# Engineering a minibinder against a HIRAN protein

The target was a HIRAN protein from Prolixibacteraceae.

Target sequence: MNRFDFIKRIFLSGAAALVAKHAGAGVPERTTEIYLNSPYIAGFKYYNGSELEKHLKKNDELTLQRQPENPHDYFAVEVFRKNQKLGYLPRTDNKIVARMMDQGVKVKARIRSIDPEAQPFKRVKIRVYSEIKTGKM

Starting binder: DDDEEEDYLRQLEILMDAAEDSSDPRPVLIVAIFLLQRFKKDSDDEDGDEDYEELKRMVRRRFRQYVSADAIDELFRWLLEDDDD

Computed backbone of the complex, before any changes:
Amino acid sequence: MNRFDFIKRIFLSGAAALVAKHAGAGVPERTTEIYLNSPYIAGFKYYNGSELEKHLKKNDELTLQRQPENPHDYFAVEVFRKNQKLGYLPRTDNKIVARMMDQGVKVKARIRSIDPEAQPFKRVKIRVYSEIKTGKM
Amino acid sequence: DDDEEEDYLRQLEILMDAAEDSSDPRPVLIVAIFLLQRFKKDSDDEDGDEDYEELKRMVRRRFRQYVSADAIDELFRWLLEDDDD
Repeated sequence: MNRFDFIKRIFLSGAAALVAKHAGAGVPERTTEIYLNSPYIAGFKYYNGSELEKHLKKNDELTLQRQPENPHDYFAVEVFRKNQKLGYLPRTDNKIVARMMDQGVKVKARIRSIDPEAQPFKRVKIRVYSEIKTGKM
Repeated sequence: DDDEEEDYLRQLEILMDAAEDSSDPRPVLIVAIFLLQRFKKDSDDEDGDEDYEELKRMVRRRFRQYVSADAIDELFRWLLEDDDD
């Protein structure tokens, strides 16, 4: 059993001790973004090619997807725009984000900047953030 | 270039308040621990160490109402430790 499975079991045990909280039925949900980091997309040259780059714009919404079956990196996190893979979160900084996602944290990203003159590993910078429901304001 | 600065105390207060109304406070706690880790890395001096310990105590006190103390402590150890095996 890896550490993710162990922590998940501890949290499920702890969560079972929670007394039922009232649900805010009929009240619109509100969310807050909590900034996590601003990495460059890794592997960009292998997945997006020049064709996808032309369609990328600042503030484009991105989705993140865990890929624990990745044979090279258990903590791999894929980056997509719509249904098109752009690459991965960098291996140097993906472990804690991967762990957060595995524990149910909603993590999203969007394009922060694009520098078409930079090398591929520094071409697309993204903003990664968690989305937290604030329920009652 | 510099607009990613965060008010750690305000962000932690938002998270602690969100946990009160959440049906599952676990994801909120995880984000709070992440912010504490970043605060500690950003303020590597004696005043920062005292502030970090105070913020950590506030987070633990608030979340113990929803999550067992053992679970909180294990999550702190797990998320803050760098295990390269």

All structures and changes in binding described here were predicted by computation rather than measured.

## The central helix and its surroundings

Glu74→Ala, in binder helix 4, left predicted affinity essentially unchanged. Neither side chain made steady contact with the target, and although binder Leu79 lost its packing on target Ile96, this carried no evident cost. The starting design remained the parent.

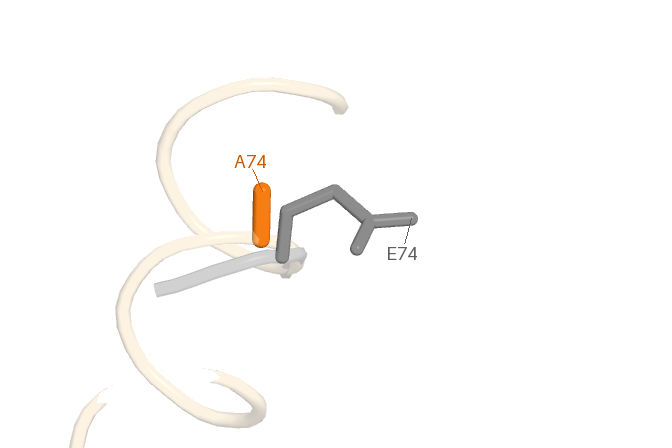
Glu74→Ala, with the old side chain gray and the new one orange; target residues, otherwise blue, are too distant to appear. Each close-up shows one of several predicted models, with close polar atoms joined by dashes; the text counts only contacts that most of the models share.

With Leu29→Tyr + Leu35→Glu, both in helix 2, the modelled interface deteriorated severely, and the mutant could not be placed reliably on the target. Leu29 had made no steady contact, whereas Leu35 had rested on target Ile34. A carboxylate against that hydrocarbon side chain was the likelier problem, though the mutations were not tested separately.

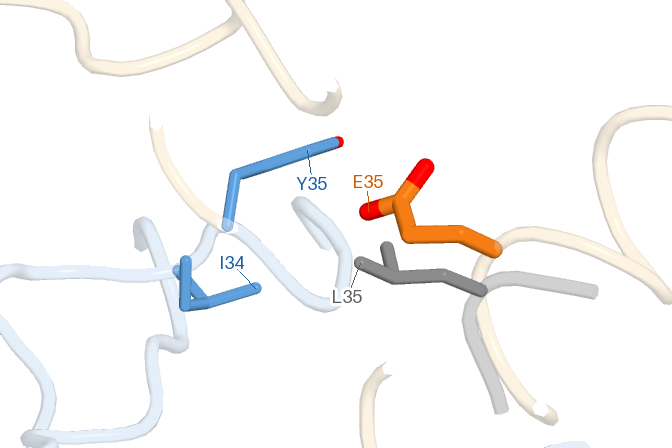
Leu35→Glu, superimposed on the parent's pose beside target Ile34 and Tyr35.

Glu6→Met + Val31→Gln was predicted to bind far worse, again without a dependable pose. Glu6, in helix 1, had no stable partner, but Val31, in helix 2, had lain against target Ile34 and Val105. An amide there would probably have been buried without hydrogen-bond partners, although Met6 could also have contributed.

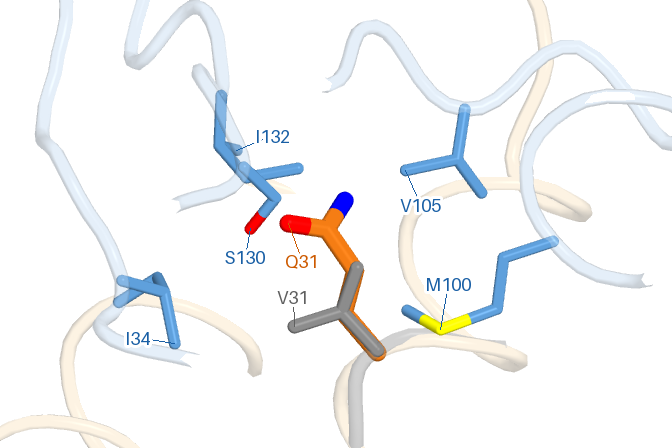
Val31→Gln, superimposed on the parent's pose among target Ile34, Met100 and Val105.

Val31→Ile made no appreciable difference to predicted affinity. Isoleucine kept valine's hydrophobic contacts and also reached target Ser130. The pose shifted: binder Gln11 replaced Arg38 in hydrogen bonding to the backbone of target Tyr35, and binder Pro27 left target Gly104 and Val105. Gains and losses apparently cancelled, and the parent was retained.

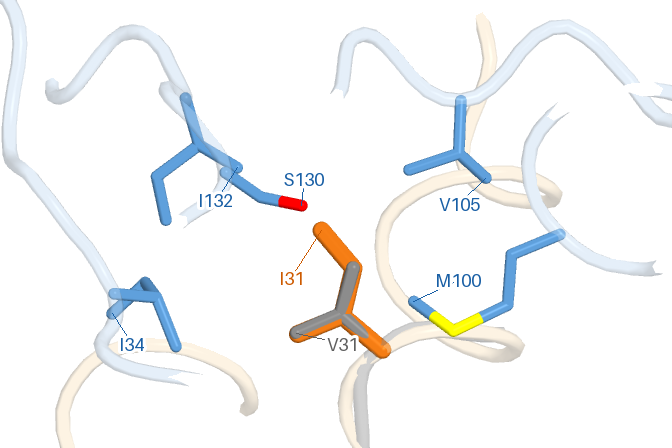
Val31→Ile near target Ile34, Val105 and Ser130.

The modelled interaction got weaker with Arg26→Leu + Ser68→Glu + Leu75→Phe, in helix 2, a loop and helix 4, respectively. Arg26 had grazed target Gln103, but none of the replacements engaged the target steadily. Helix 1 exchanged contacts, with Leu15 leaving target Ile132 and Ile14 meeting target Ile34. No single mutation could be blamed.

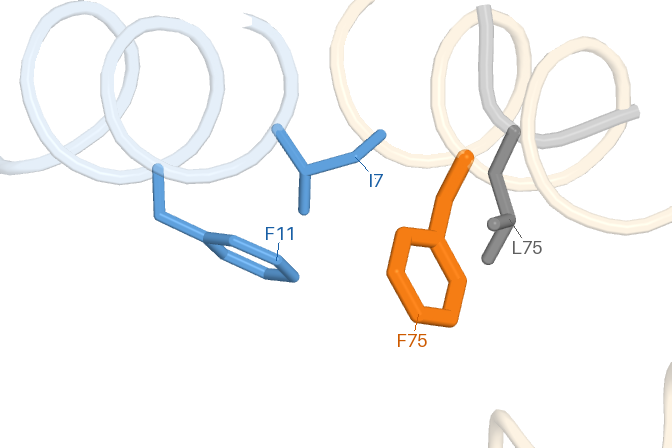
Leu75→Phe with target Ile7 and Phe11.

## Helix 1 and the target's N-terminal region

Gln11→Gly, in helix 1, increased predicted affinity and gave a new parent. Glutamine had packed against target Ile34, which glycine only brushed. In the shifted pose, binder Glu4 hydrogen-bonded to target Tyr35, Asp7 leaned on the same tyrosine, and Ile14 reached target Ile34, while binder Asp21 and Pro27 lost contacts. Glycine usually destabilizes helices, but removing the side chain may have let this one settle closer to the target strand.

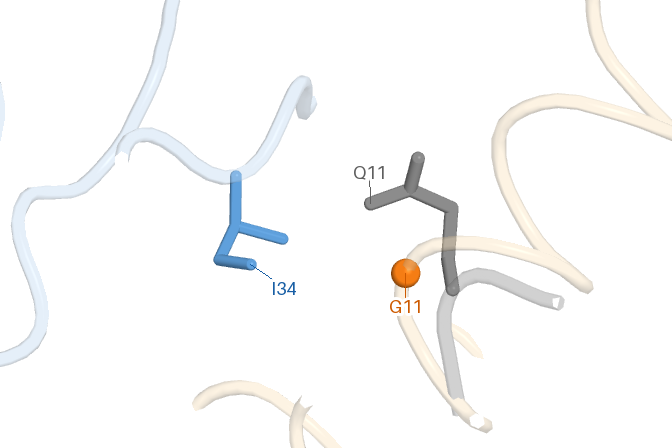
Gln11→Gly beside target Ile34.

Asp17→Glu + Leu75→Phe decreased predicted affinity sharply. Asp17, in helix 1, had skimmed target Gly14, Ala16 and Ala17; the longer glutamate held no steady contact, and Phe75 scarcely reached target Gln103. Binder Phe34 lost target Val97, while new contacts formed with target Arg3 and Phe4. These changes did not explain so large a loss, though Phe75 had now appeared in two unfavorable mutants.

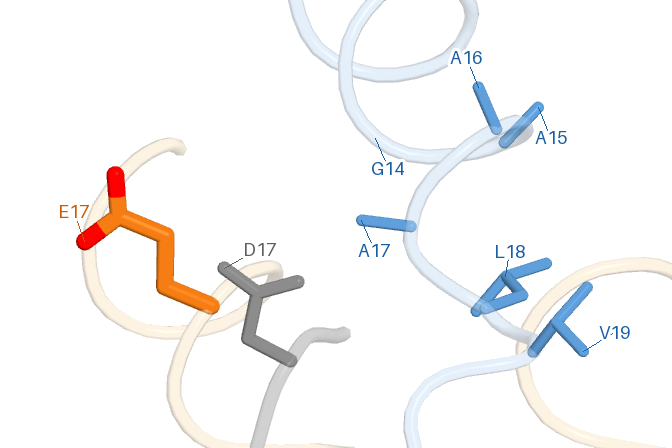
Asp17→Glu alongside target Gly14 through Val19.

The helix 3 mutant Leu55→Val was predicted to bind worse. Leucine had rested on target Phe11, whereas valine met target Ile7 and Lys8. Valine is shorter and less suited to a helix, and either property may have outweighed the contacts gained elsewhere.

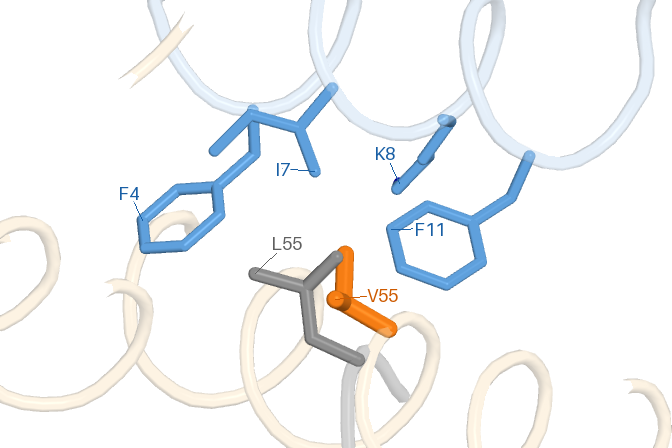
Leu55→Val among target Phe4, Ile7, Lys8 and Phe11.

## Polar and hydrophobic contacts along helices 1 and 2

With Arg38→Gln, in helix 2, the modelled interface improved, and this mutant became the parent. Arginine's salt bridge to target Asp93 gave way to light contact with target Leu36 and Asn37, and binder Glu81 gained a backbone hydrogen bond to target Lys95. A shorter, neutral amide may have suited the strand better, since a salt bridge does not always repay the cost of stripping water from its charges.

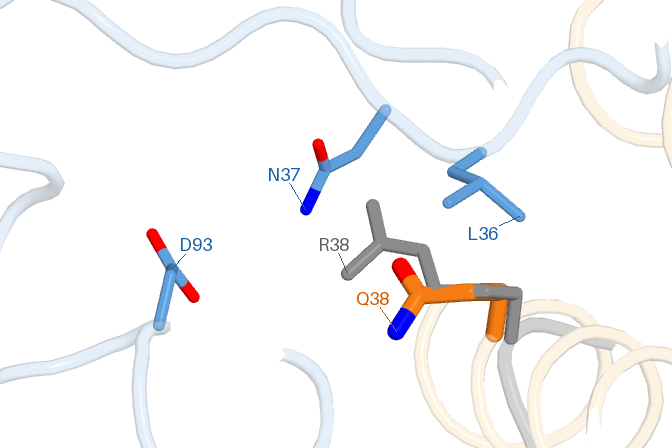
Arg38→Gln near target Leu36, Asn37 and Asp93.

Ile30→Val, also in helix 2, weakened the modelled interaction. Isoleucine had covered target Met100, Gln103 and Val105; valine, one carbon smaller, no longer reached Gln103. This mostly nonpolar patch seemed to need the extra volume.

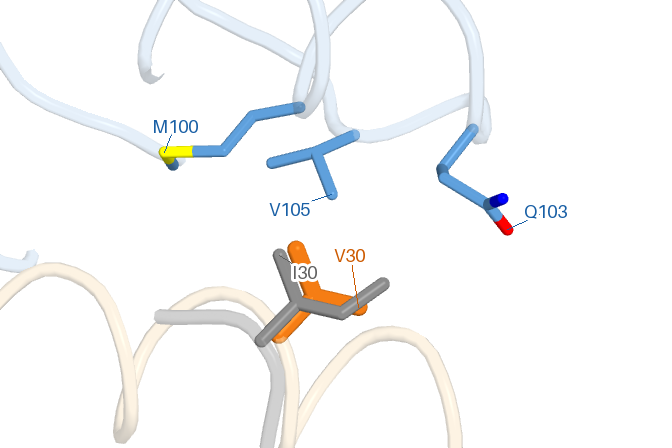
Ile30→Val facing target Met100, Gln103 and Val105.

Predicted affinity decreased with Leu9→Phe in helix 1. Leucine had fitted against target Phe6 and Ile7, but phenylalanine found no lasting contact. Both are hydrophobic, so the shape of the rigid ring was the probable obstacle.

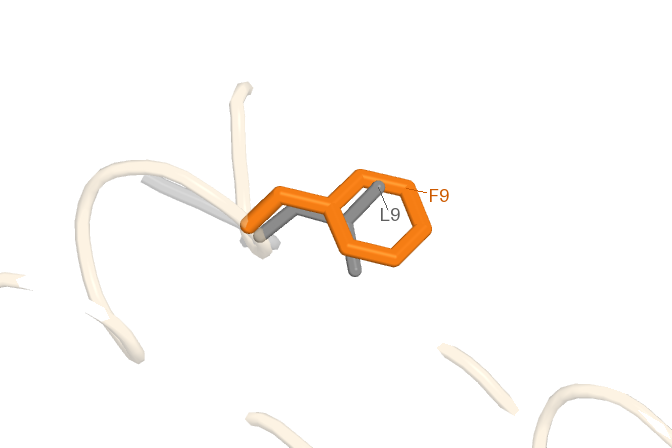
Leu9→Phe, with no target residue near enough to draw.

Asp17→Pro made the modelled interface deteriorate. Aspartate had no steady contact in this parent, and proline gained one with target Gly14. However, binder Glu4 lost its hydrogen bond to target Tyr35, Glu5 its salt bridge to target Arg3, and Leu35 its packing on target Leu36. Lacking a backbone NH, proline may have distorted helix 1.

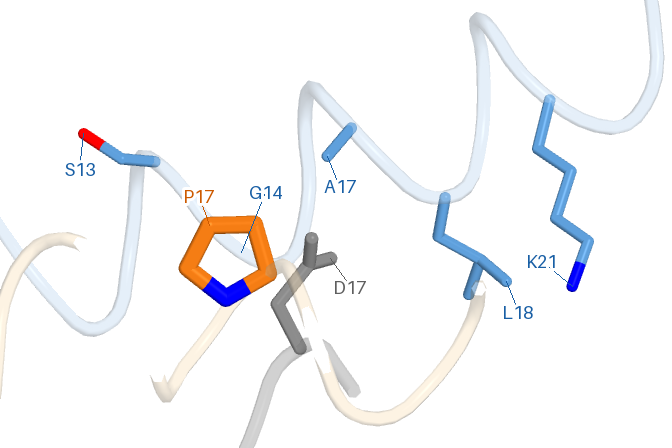
Asp17→Pro near target Ser13, Gly14 and Ala17.

## Contacts with the target's strands and adjoining helix

Asp7→Glu + Val31→Ile was predicted to bind better, and both mutations were carried forward. Glu7, in helix 1, kept aspartate's contact with target Tyr35 and extended to a salt bridge with target Arg127. Ile31 added target Val105 to valine's contacts with Ile34 and Ser130, and binder Leu79 gained a backbone hydrogen bond to target Arg99. The earlier neutrality of Val31→Ile pointed toward Glu7 as the cause, but that comparison involved a different parent.

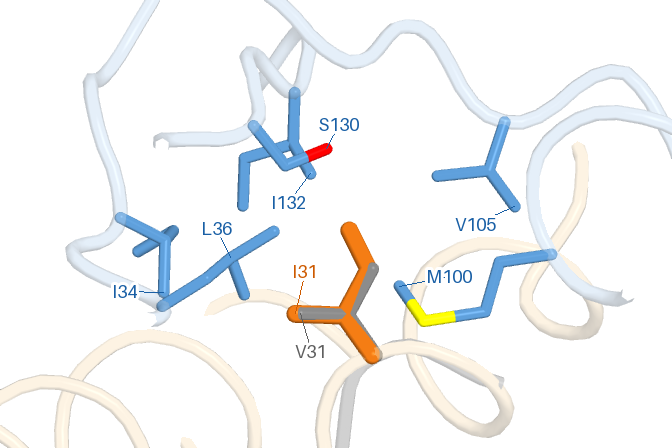
Val31→Ile among target Ile34, Met100, Val105 and Ser130.

With Ser23→Ala + Phe34→Gly + Gln37→Tyr, the modelled interaction got stronger, giving the next parent. Loop residue 23 lost a faint contact with target Met137. In helix 2, Phe34 had packed against target Leu36, Ile96, Val97 and Met100, while glycine merely grazed Ile96 and Met100; Tyr37, like glutamine, lay on Ile96. Binder Arg26 and Gln38 gained hydrogen bonds to the target backbone at Gln103 and Leu36, respectively, although binder Trp78 lost one to target Arg99. Removing one ring and adding another may have reseated the helix, but the individual contributions were unresolved.

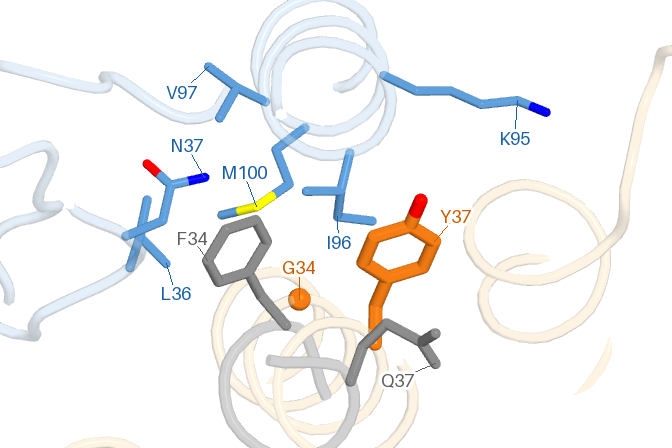
Phe34→Gly + Gln37→Tyr opposite target Leu36, Ile96, Val97 and Met100.

Gly11→Ala decreased predicted affinity. Alanine brushed target Tyr35 as well as Ile34, and the pose moved. Binder Glu5 gained a salt bridge to target Arg3, but Leu9 left target Ile10, Leu55 left target Phe6, and Gln38 lost its hydrogen bond to target Leu36. As glycine had also outperformed glutamine, even a methyl group seemed to hinder close approach here.

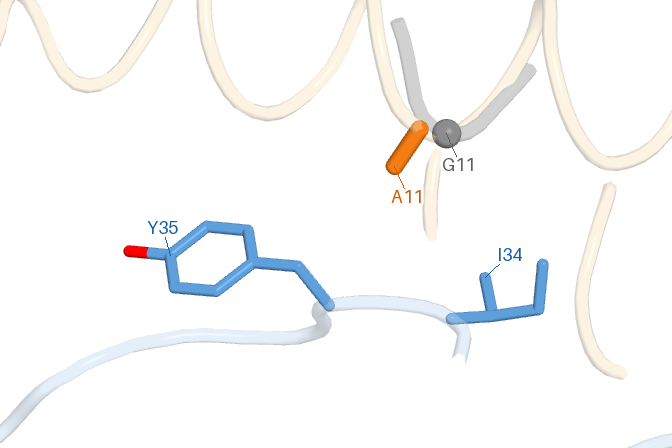
Gly11→Ala beside target Ile34 and Tyr35.

Met16→Arg + Ile30→Val made the modelled interaction much weaker. Met16, in helix 1, had no steady partner; arginine hydrogen-bonded to target Ser13 and the Ile10 backbone and lay against Phe11. Val30 kept target Met100 and Val105 and added Gln103. Yet the pose shifted, and binder Arg26 and Gln38 lost their hydrogen bonds to the target backbone. Val30 had been unfavorable alone, but the share due to Arg16 was unknown.

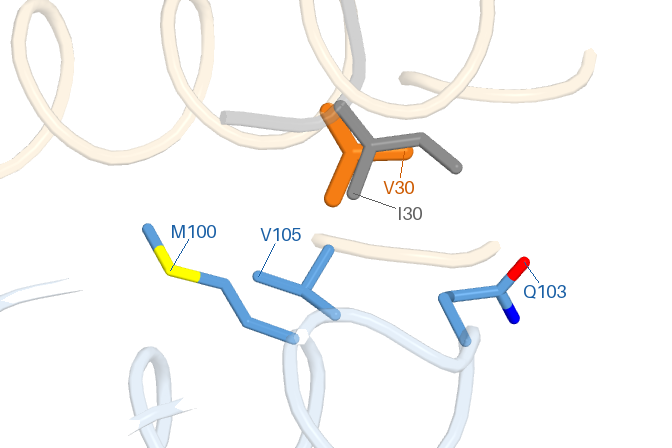
Ile30→Val with target Met100, Gln103 and Val105.

## The interface as a whole

The best design carried Asp7→Glu + Gln11→Gly + Ser23→Ala + Val31→Ile + Phe34→Gly + Gln37→Tyr + Arg38→Gln. It had a confidently modelled interface and was predicted to bind far better than the starting binder.

Final binder: DDDEEEEYLRGLEILMDAAEDSADPRPVLIIAIGLLYQFKKDSDDEDGDEDYEELKRMVRRRFRQYVSADAIDELFRWLLEDDDD

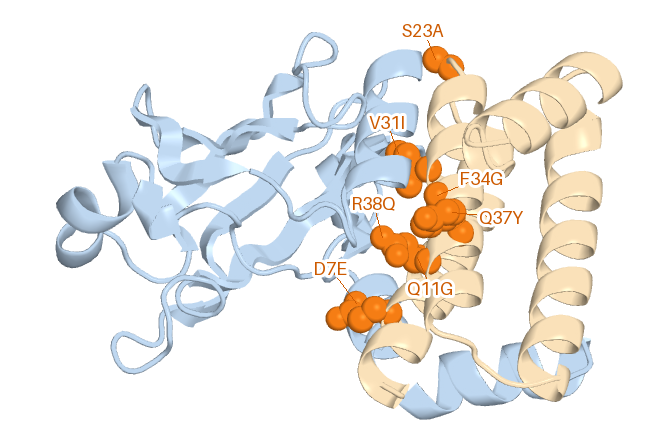
The final complex, with the target pale blue, the binder pale orange and the altered side chains as orange spheres.

The predictions favored an aliphatic center, with binder Ile30, Ile31 and Leu35 covering target Ile34, Leu36, Met100 and Val105. Leucines at binder positions 9 and 55 suited the target's N-terminal helix, while binder Tyr37 and Leu79 covered target Ile96. Glycine was preferred at binder position 11; Gly34 was favored only as tested, together with Ala23 and Tyr37.

Around this center, the favored design paired binder Glu4 and Glu7 with target Arg112 and Arg127, with both glutamates also resting on target Tyr35. Binder Arg26 and a neutral Gln38 supplied hydrogen bonds to the target backbone.

On the binder, the predictions argued against valine at 30 or 55, phenylalanine at 9, added bulk at 11 and proline at 17. Less directly, the combined mutants warned against polar side chains at 31 or 35 and phenylalanine at 75.